A tyrosine stands out from one helix of the target, a DinB superfamily protein from Balneolaceae, and each helix of the starting 72-residue minibinder brings a side chain up to it. All the structures and binding effects described here are computed rather than measured, and the predictions may be mistaken.

The target sequence is MDIKQSQIDSLIDDVAYLEHEAEALKYVIESVPYDESPEGGRSISEILLYLDHAQQNYYRRVIEDAFKSVRPINLNAYSRPEDTFEVDEDLLKDIQKLLYKISKHRVALLNLIKNIQLIDWEREISRGKETLTLYEFVNQMVRKERSTLKEIADLVMAYQNSKQVQREMQSRNPDQ

The starting binder is MIDFEDLDPEQRERAQKLAARILETFRRAFPDDPELSSEEYREALDEFLEAQDEARSEGFSREAIARVMREL

Modelled complex:
């Protein structure tokens, strides 16, 4: 079934709000130990570094190539984000600089997406035996980033809940 | 700009209300179940941004609000 302009307009709105998300997080993430790793997991700032790395070095590369290519793109020709990711220790410790960088990258992504013509959104991308359109690929990227933001929100809430429990235990059992 | 160390008691109470509102709108943007539609999410995010704009418009530094938020 053909992709409609209304679906593209909605997707562009979704991408525009990815930039607003980076602005929205600046107060809340600064209020928690964002660079501390929970046992068996990644810190909030490491999750954000990975999210930005994947967007810049995988998703954006694929979109640009699919947009310009006359032949279907094969995702197996691209390095996976997890295989190329390296922690930037300076950004890990400076959440406001990291969020600013993410925000700028989202503006650039939005500009790229807005330049894709209706016919080009149907371009094929292959992943092994699976095929998808450029539209489906970008939509999957948006859903993945929202899922990642939910993971971060859960970590923020876990820190807040842990502090509240700790304060209540100390209030109930002072000097015990 | 008003920093955490410079908060008098009235400013601290106001900063606490602003920080609580920021957290409340944040929680609404990322509910456990059910997941928001794209439109609902965008509306929730707009409310979250407005809460932060209110704190900024009253002159509180981000650091002051974040530290007050940590203590809530």
């Amino acid at each position: 079934m053909d992709i409609k302009q209304s679906q593209i307009d909605s997707l562009i709105d979704d991408v525009a709000y990815l930039e607003h998300e980076a602005e929205a997080l600046k107060y809340v993430i600064e209020s928690v130990p964002y660079d501390e790793s929970p046992e068996g997991g990644r810190s909030i700032s490491e999750i954000l570094l990975y999210l930005d790395h994947a967007q810049q070095n995988y998703y954006r590369r694929v979109i640009e190539d699919a947009f310009k290519s006359v032949r279907p793109i094969n995702l197996n020709a691209y390095s996976r984000p997890e295989d190329t990711f390296e922690v930037d220790e300076d950004l890990l410790k400076d959440i406001q600089k990291l969020l600013y960088k993410i925000s700028k990258h989202r503006v650039a992504l939005l500009n790229l997406i807005k330049n894709i013509q209706l016919i080009d959104w149907e371009r094929e991308i292959s992943r092994g035996k699976e095929t998808l359109t450029l539209y489906e690929f970008v939509n999957q990227m948006v859903r993945k980033e929202r899922s990642t933001l939910k993971e971060i929100a859960d970590l923020v809430m876990a820190y807040q809940n842990s502090k509240q429990v700790q304060r209540e235990m100390q209030s109930r059992n002072p000097d015990q | 700009m008003i920093d955490f160390e410079d908060l008098d008691p009235e400013q601290r109470e106001r900063a606490q209300k602003l920080a609580a509102r920021i957290l409340e709108t944040f929680r609404r943007a990322f509910p456990d179940d059910p997941e928001l539609s794209s439109e609902e999410y965008r509306e929730a995010l707009d409310e979250f941004l407005e809460a932060q704009d209110e704190a900024r418009s009253e002159g509180f530094s981000r650091e002051a609000i974040a530290r007050v938020m940590r203590e809530l």

That tyrosine is the target's Tyr27, surrounded by the binder's Ile22, Gln52, Arg62 and Ile65. Beside it the target offers a hydrophobic patch, with Ala24, Leu25 and Val28 on one side and Leu149, Ala153, Val156 and Met157 on the other, which the binder covers with Phe26, Phe30 and Phe48. Charged target residues line the edges, among them Asp13, Asp14, Glu21, Arg146 and Lys150. Each mutant is made from the current lead and compared with it, beginning with the starting design.

With the binder's Phe30 to Trp, the modelled interface deteriorates. Phe30 sits in the loop after helix 1 and rests against the target's Leu149, Lys150 and Ala153. The indole keeps Lys150 and Ala153 and reaches Leu25, but gives up Leu149, which suggests that the larger ring cannot settle where the phenyl does.

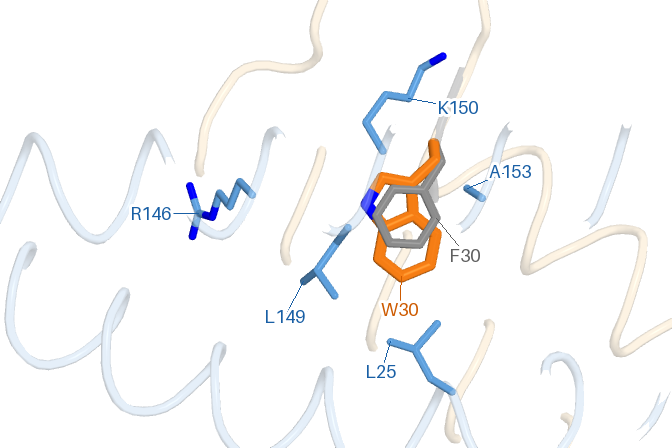
Phe30 to Trp, with the old side chain in gray, the new one in orange, and the target's Leu25, Leu149, Lys150 and Ala153 in blue. These views use one predicted model apiece and draw its polar contacts as dashes; the description keeps to bonds found in a majority of the models.

Ala66 to Ile, in helix 3, leaves the modelled interface about as good as before. Alanine lies against the target's Glu30 and Ser31, and isoleucine adds Tyr27, while the binder's Phe30 picks up the target's Leu25. The extra packing brings no net benefit, so the mutation is not kept.

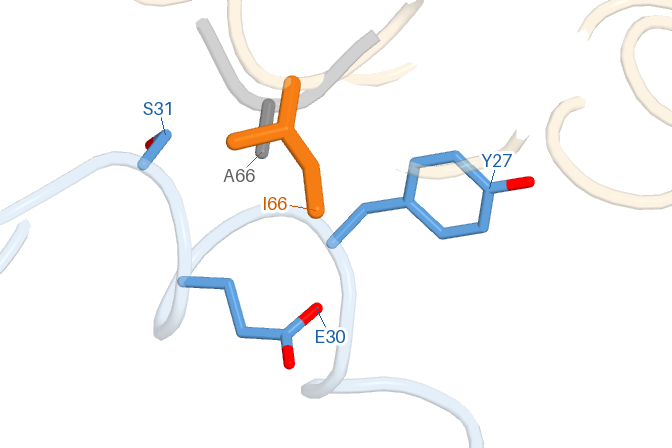
Ala66 to Ile beside the target's Tyr27, Glu30 and Ser31.

The modelled interface deteriorates on changing Phe30 to Met. Methionine holds on to the target's Leu149 and Ala153 but trades Lys150 for Glu21. Other contacts shift too, and the binder's Asp46 and Arg62 lose their hydrogen bonds to the target's Tyr17 and Gln96. Since both a larger ring and a flexible chain do worse, the shape of phenylalanine seems to matter beyond its hydrophobicity.

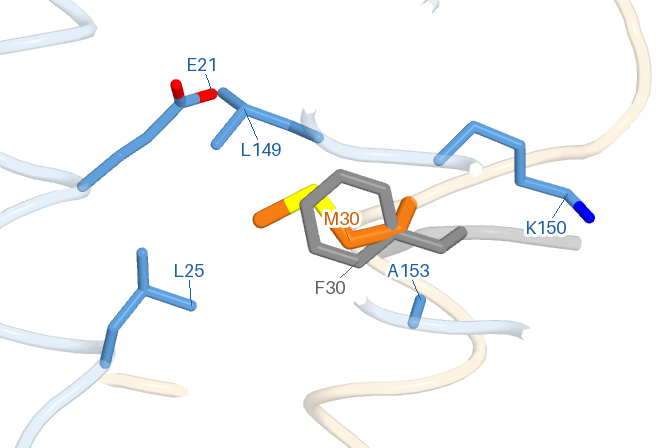
Phe30 to Met among the target's Glu21, Leu25, Leu149, Lys150 and Ala153.

Arg70 to Gly, near the end of helix 3, makes no appreciable difference to the modelled interface. Packing against the target's Ser31 disappears, but the hydrogen bond to its Lys163 comes from the binder's backbone and survives. The side chain apparently contributes little, though the current lead retains it.

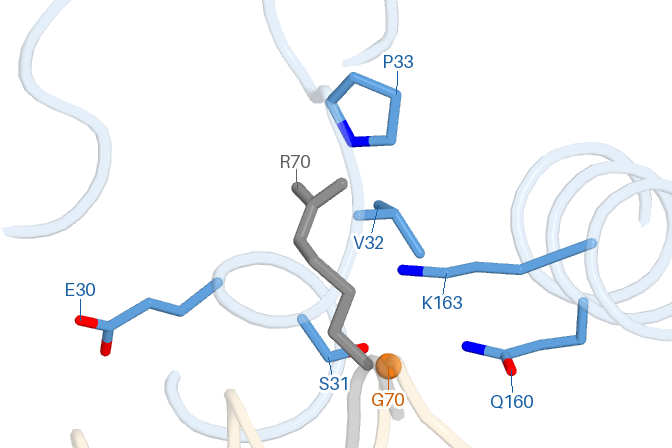
Arg70 to Gly with the target's Glu30, Ser31, Gln160 and Lys163.

In the Asp32 to Phe mutant, the modelled interface deteriorates. This loop aspartate forms a salt bridge with the target's Lys150, although it also lies near the like charge of Asp154. Phenylalanine only grazes the lysine, the binder's Phe30 loses its own contact there, and Asp46 no longer hydrogen bonds to the target's Tyr17. Relief of the repulsion evidently does not repay these losses.

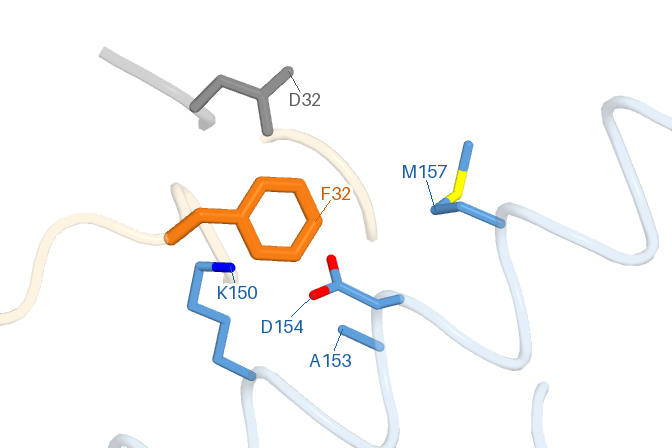
Asp32 to Phe, with the old binder laid onto the new pose, near the target's Lys150, Ala153, Asp154 and Met157.

Changing Gln52 to Phe in helix 2 makes the modelled interface deteriorate. Glutamine lies against the target's Ala24 and Tyr27 and hydrogen bonds to the Ala24 backbone. The ring keeps that packing and adds Glu23, but cannot make the hydrogen bond. The binder's Ile22, Phe26 and Tyr41 also lose packing, so the added bulk may unsettle the fit more widely.

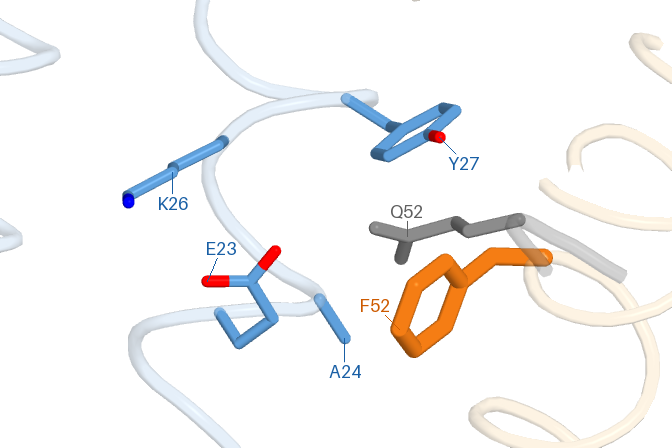
Gln52 to Phe against the target's Glu23, Ala24, Lys26 and Tyr27.

Pro31 to Leu is neutral for the modelled interface. The loop proline only brushes the target's Lys150, whereas leucine reaches Ala153, Asp154 and Met157. In exchange, the binder's Phe26 lets go of Met157, and Lys150 loses both its packing with Phe30 and its salt bridge with Asp32. Gains and losses appear to cancel, and proline stays.

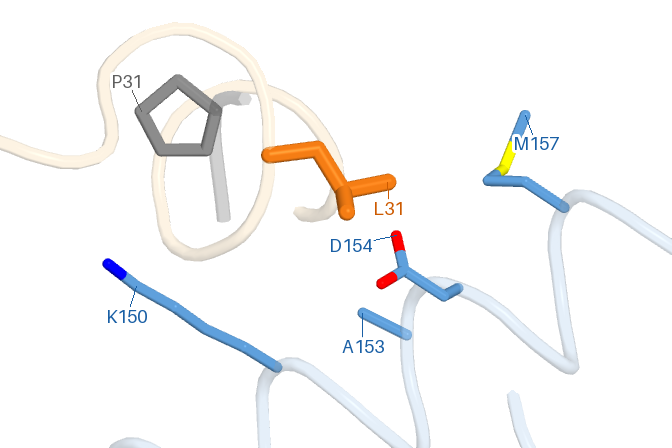
Pro31 to Leu facing the target's Lys150, Ala153, Asp154 and Met157.

With Tyr41 to Asn, the modelled interface deteriorates. From helix 2, the tyrosine hydrogen bonds to the target's Glu21 and lies against both Glu21 and Arg146. Asparagine is polar too, but it scarcely reaches Arg146 and is probably too short to replace either the hydroxyl or the ring.

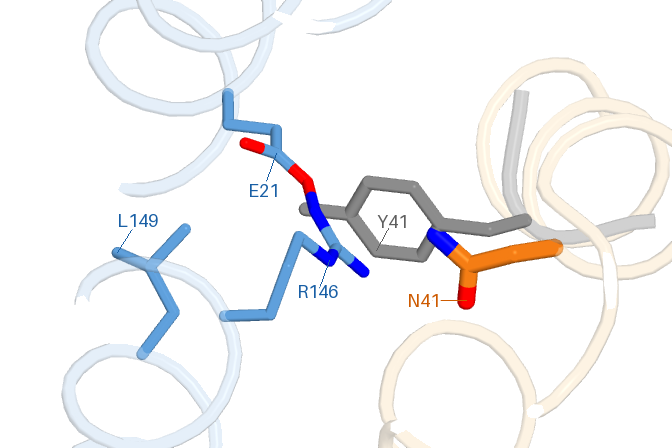
Tyr41 to Asn with the target's Glu21, Arg146 and Leu149.

Ile65 to Phe, in helix 3, causes the modelled interface to deteriorate. Either side chain contacts the target's Tyr27, but with phenylalanine present the binder's Ile22 no longer does. An aromatic partner for a tyrosine is chemically reasonable, yet here it seems to crowd out a neighbour without reaching anything new.

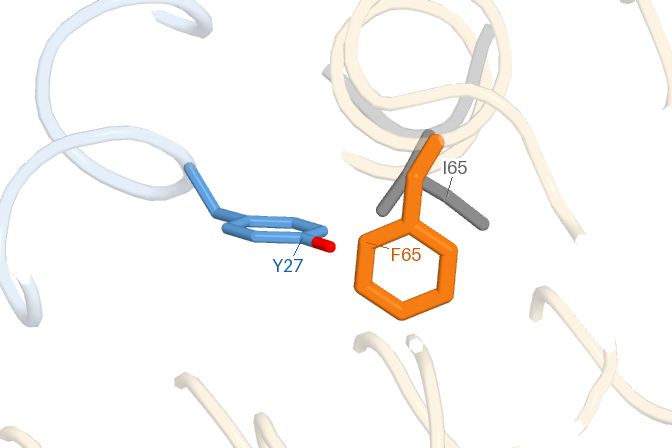
Ile65 to Phe next to the target's Tyr27.

With Arg42 to Lys, the modelled interface improves. This helix 2 arginine forms a salt bridge with the target's Asp14 and simply rests against Asp13 and Tyr17. Lysine pairs with both Asp13 and Asp14 and keeps Tyr17, although the like charge of the target's Arg146 remains close. Its compact ammonium group probably fits better between the carboxylates. This mutant becomes the current lead.

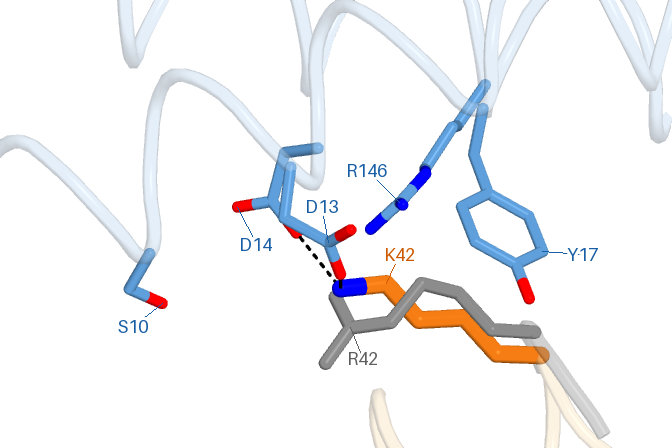
Arg42 to Lys among the target's Asp13, Asp14, Tyr17 and Arg146.

The modelled interface holds level when the new lead takes Asp33 to Ala. Neither residue makes a lasting contact with the target from this loop position. Elsewhere the binder's Leu49 regains the target's His20, and the backbone of Arg70 loses a hydrogen bond to the target's Arg167. The mutation is not carried forward.

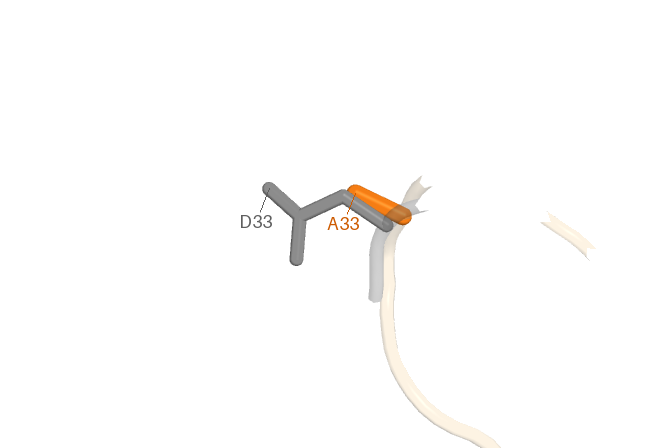
Asp33 to Ala, with no target residue close enough to be drawn.

Phe26 to His makes the modelled interface deteriorate sharply. From helix 1, phenylalanine spans the hydrophobic patch, touching the target's Val28, Ala153, Val156 and Met157. Histidine gains a hydrogen bond to the Ala153 backbone but abandons both valines. Farther off, the binder's Arg62 loses the salt bridge it makes with the target's Glu30 in the current lead. The likely problem is a polar ring placed in nonpolar surroundings, at a cost the new hydrogen bond cannot cover.

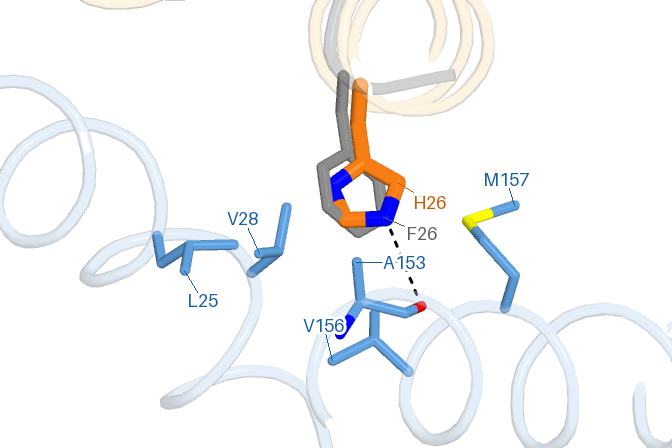
Phe26 to His over the target's Leu25, Val28, Ala153, Val156 and Met157.

On changing Ala66 to Val, the modelled interface improves. Valine keeps the target's Glu30 and Ser31 and adds Tyr27, while the binder's Met69 also comes onto Tyr27 and Leu49 returns to the target's His20. Isoleucine reached Tyr27 without benefit, so that contact alone is not the explanation. The smaller valine may leave room for Met69, although isoleucine was tried before Lys42 was present. The current lead now carries Lys42 and Val66.

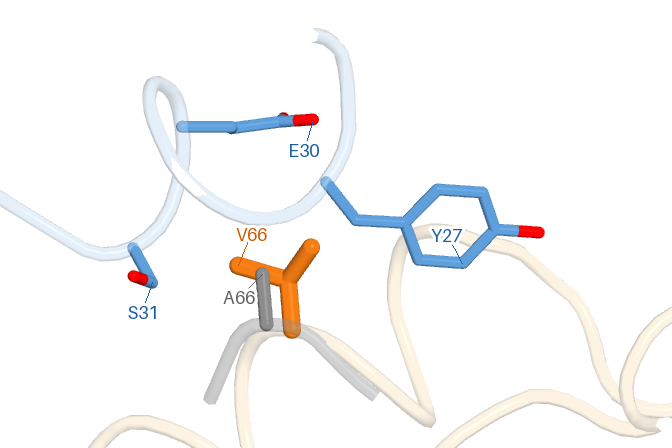
Ala66 to Val beside the target's Tyr27, Glu30 and Ser31.

The modelled interface deteriorates in the Pro31 to Gly mutant. Proline has only a glancing contact with the target's Lys150, and glycine merely skims Lys150, Ala153, Asp154 and Met157. The neighbouring Phe30 loses Lys150, but that also happened with leucine, which was tolerated. Glycine may loosen the loop while offering none of leucine's compensating packing.

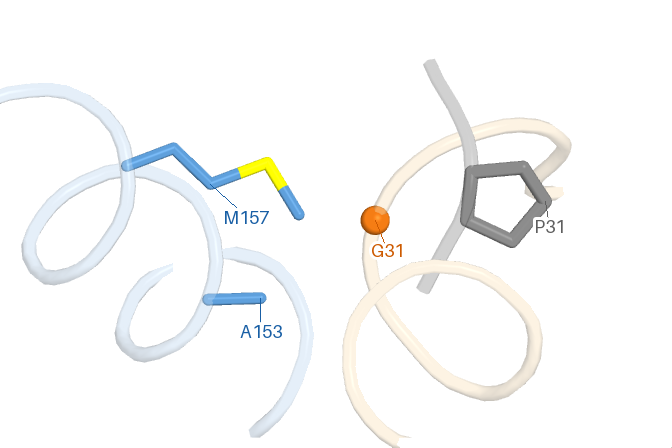
Pro31 to Gly near the target's Ala153 and Met157.

Phe48 to His, in helix 2, neither improves nor worsens the modelled interface noticeably. Phenylalanine covers the target's Ala24 and Val28, while histidine keeps Ala24 and hydrogen bonds to its backbone. Among several other shifts, the binder's Leu23 takes up contact with the target's Val28 and Gln160. That cover may explain why histidine is tolerated here and not at position 26. The current lead keeps Phe48.

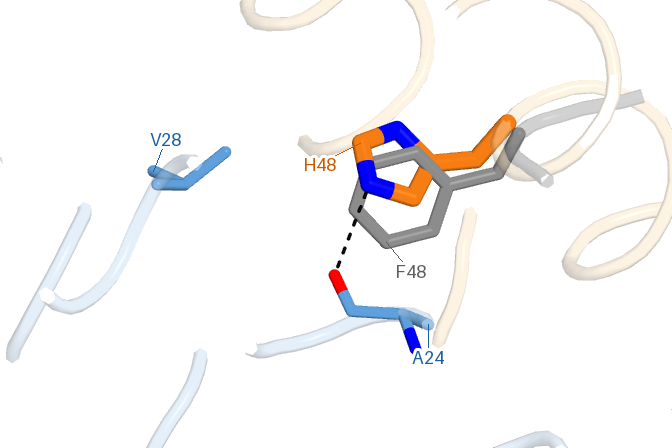
Phe48 to His against the target's Ala24 and Val28.

With Arg21 to Ala, in the binder's helix 1, the modelled interface deteriorates. Neither side chain engages the target consistently, although the binder's Leu45 and Leu49 lose packing with the target's His20 and Glu23, respectively. The contacts at the mutated position do not explain the result.

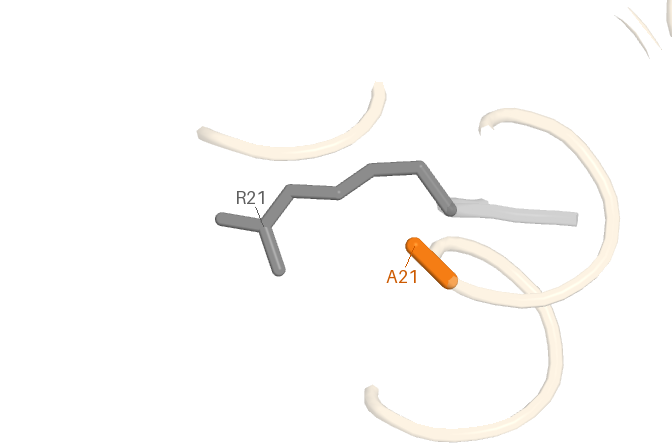
Arg21 to Ala, with no target residue near enough to show.

Leu45 to Ile leaves the modelled interface essentially where it was. Both isomers reach from helix 2 to the target's Tyr17, His20 and Glu21, and the binder's Phe26 and Phe30 gain the target's Leu25 to no evident advantage. The position seems to accept either branching pattern, and leucine is retained.

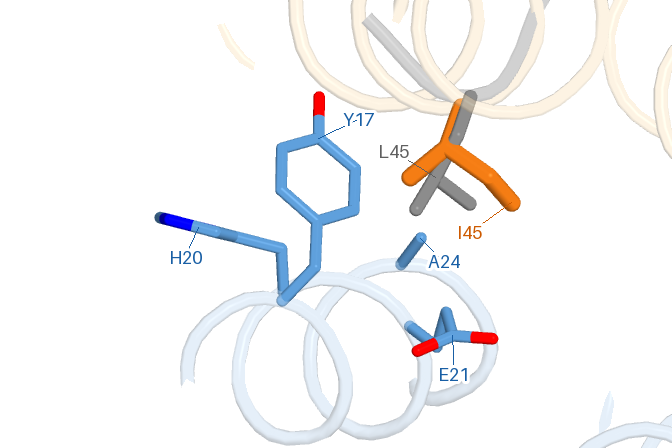
Leu45 to Ile with the target's Tyr17, His20, Glu21 and Ala24.

The best design overall combines Arg42 to Lys with Ala66 to Val. Its modelled interface is greatly improved over the starting one and is predicted with confidence.

Its sequence is MIDFEDLDPEQRERAQKLAARILETFRRAFPDDPELSSEEYKEALDEFLEAQDEARSEGFSREAIVRVMREL

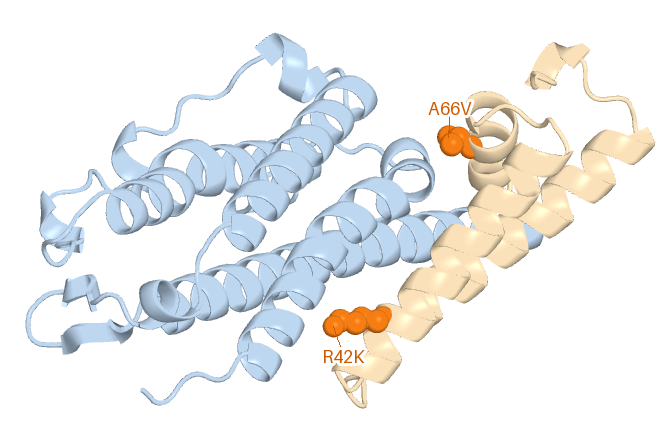
The whole final complex, with the target in pale blue, the binder in pale orange, and the changed side chains, Lys42 and Val66, as orange spheres.

The predictions favor a binder that covers this target's hydrophobic patch with phenylalanines at positions 26 and 30, the first spanning the target's Val28, Ala153, Val156 and Met157 and the second lying on Leu149, Lys150 and Ala153. Around the target's Tyr27 they favor moderately sized aliphatic side chains, with isoleucine at binder position 65 and valine at 66. The preferred polar residues are those with the reach to meet a particular partner: Lys42 for the target's Asp13 and Asp14, Tyr41 for its Glu21, Asp32 for its Lys150, and Gln52 for the backbone of its Ala24.

Binder positions 33, 45, 48 and 70 tolerate the substitutions tried. The predictions argue most strongly against histidine at 26, and also against tryptophan or methionine at 30, phenylalanine at 32, 52 or 65, asparagine at 41, glycine at 31 and, for unclear reasons, alanine at 21. On this surface, a new contact is not expected to help when it comes at the expense of the packing and polar pairings around it.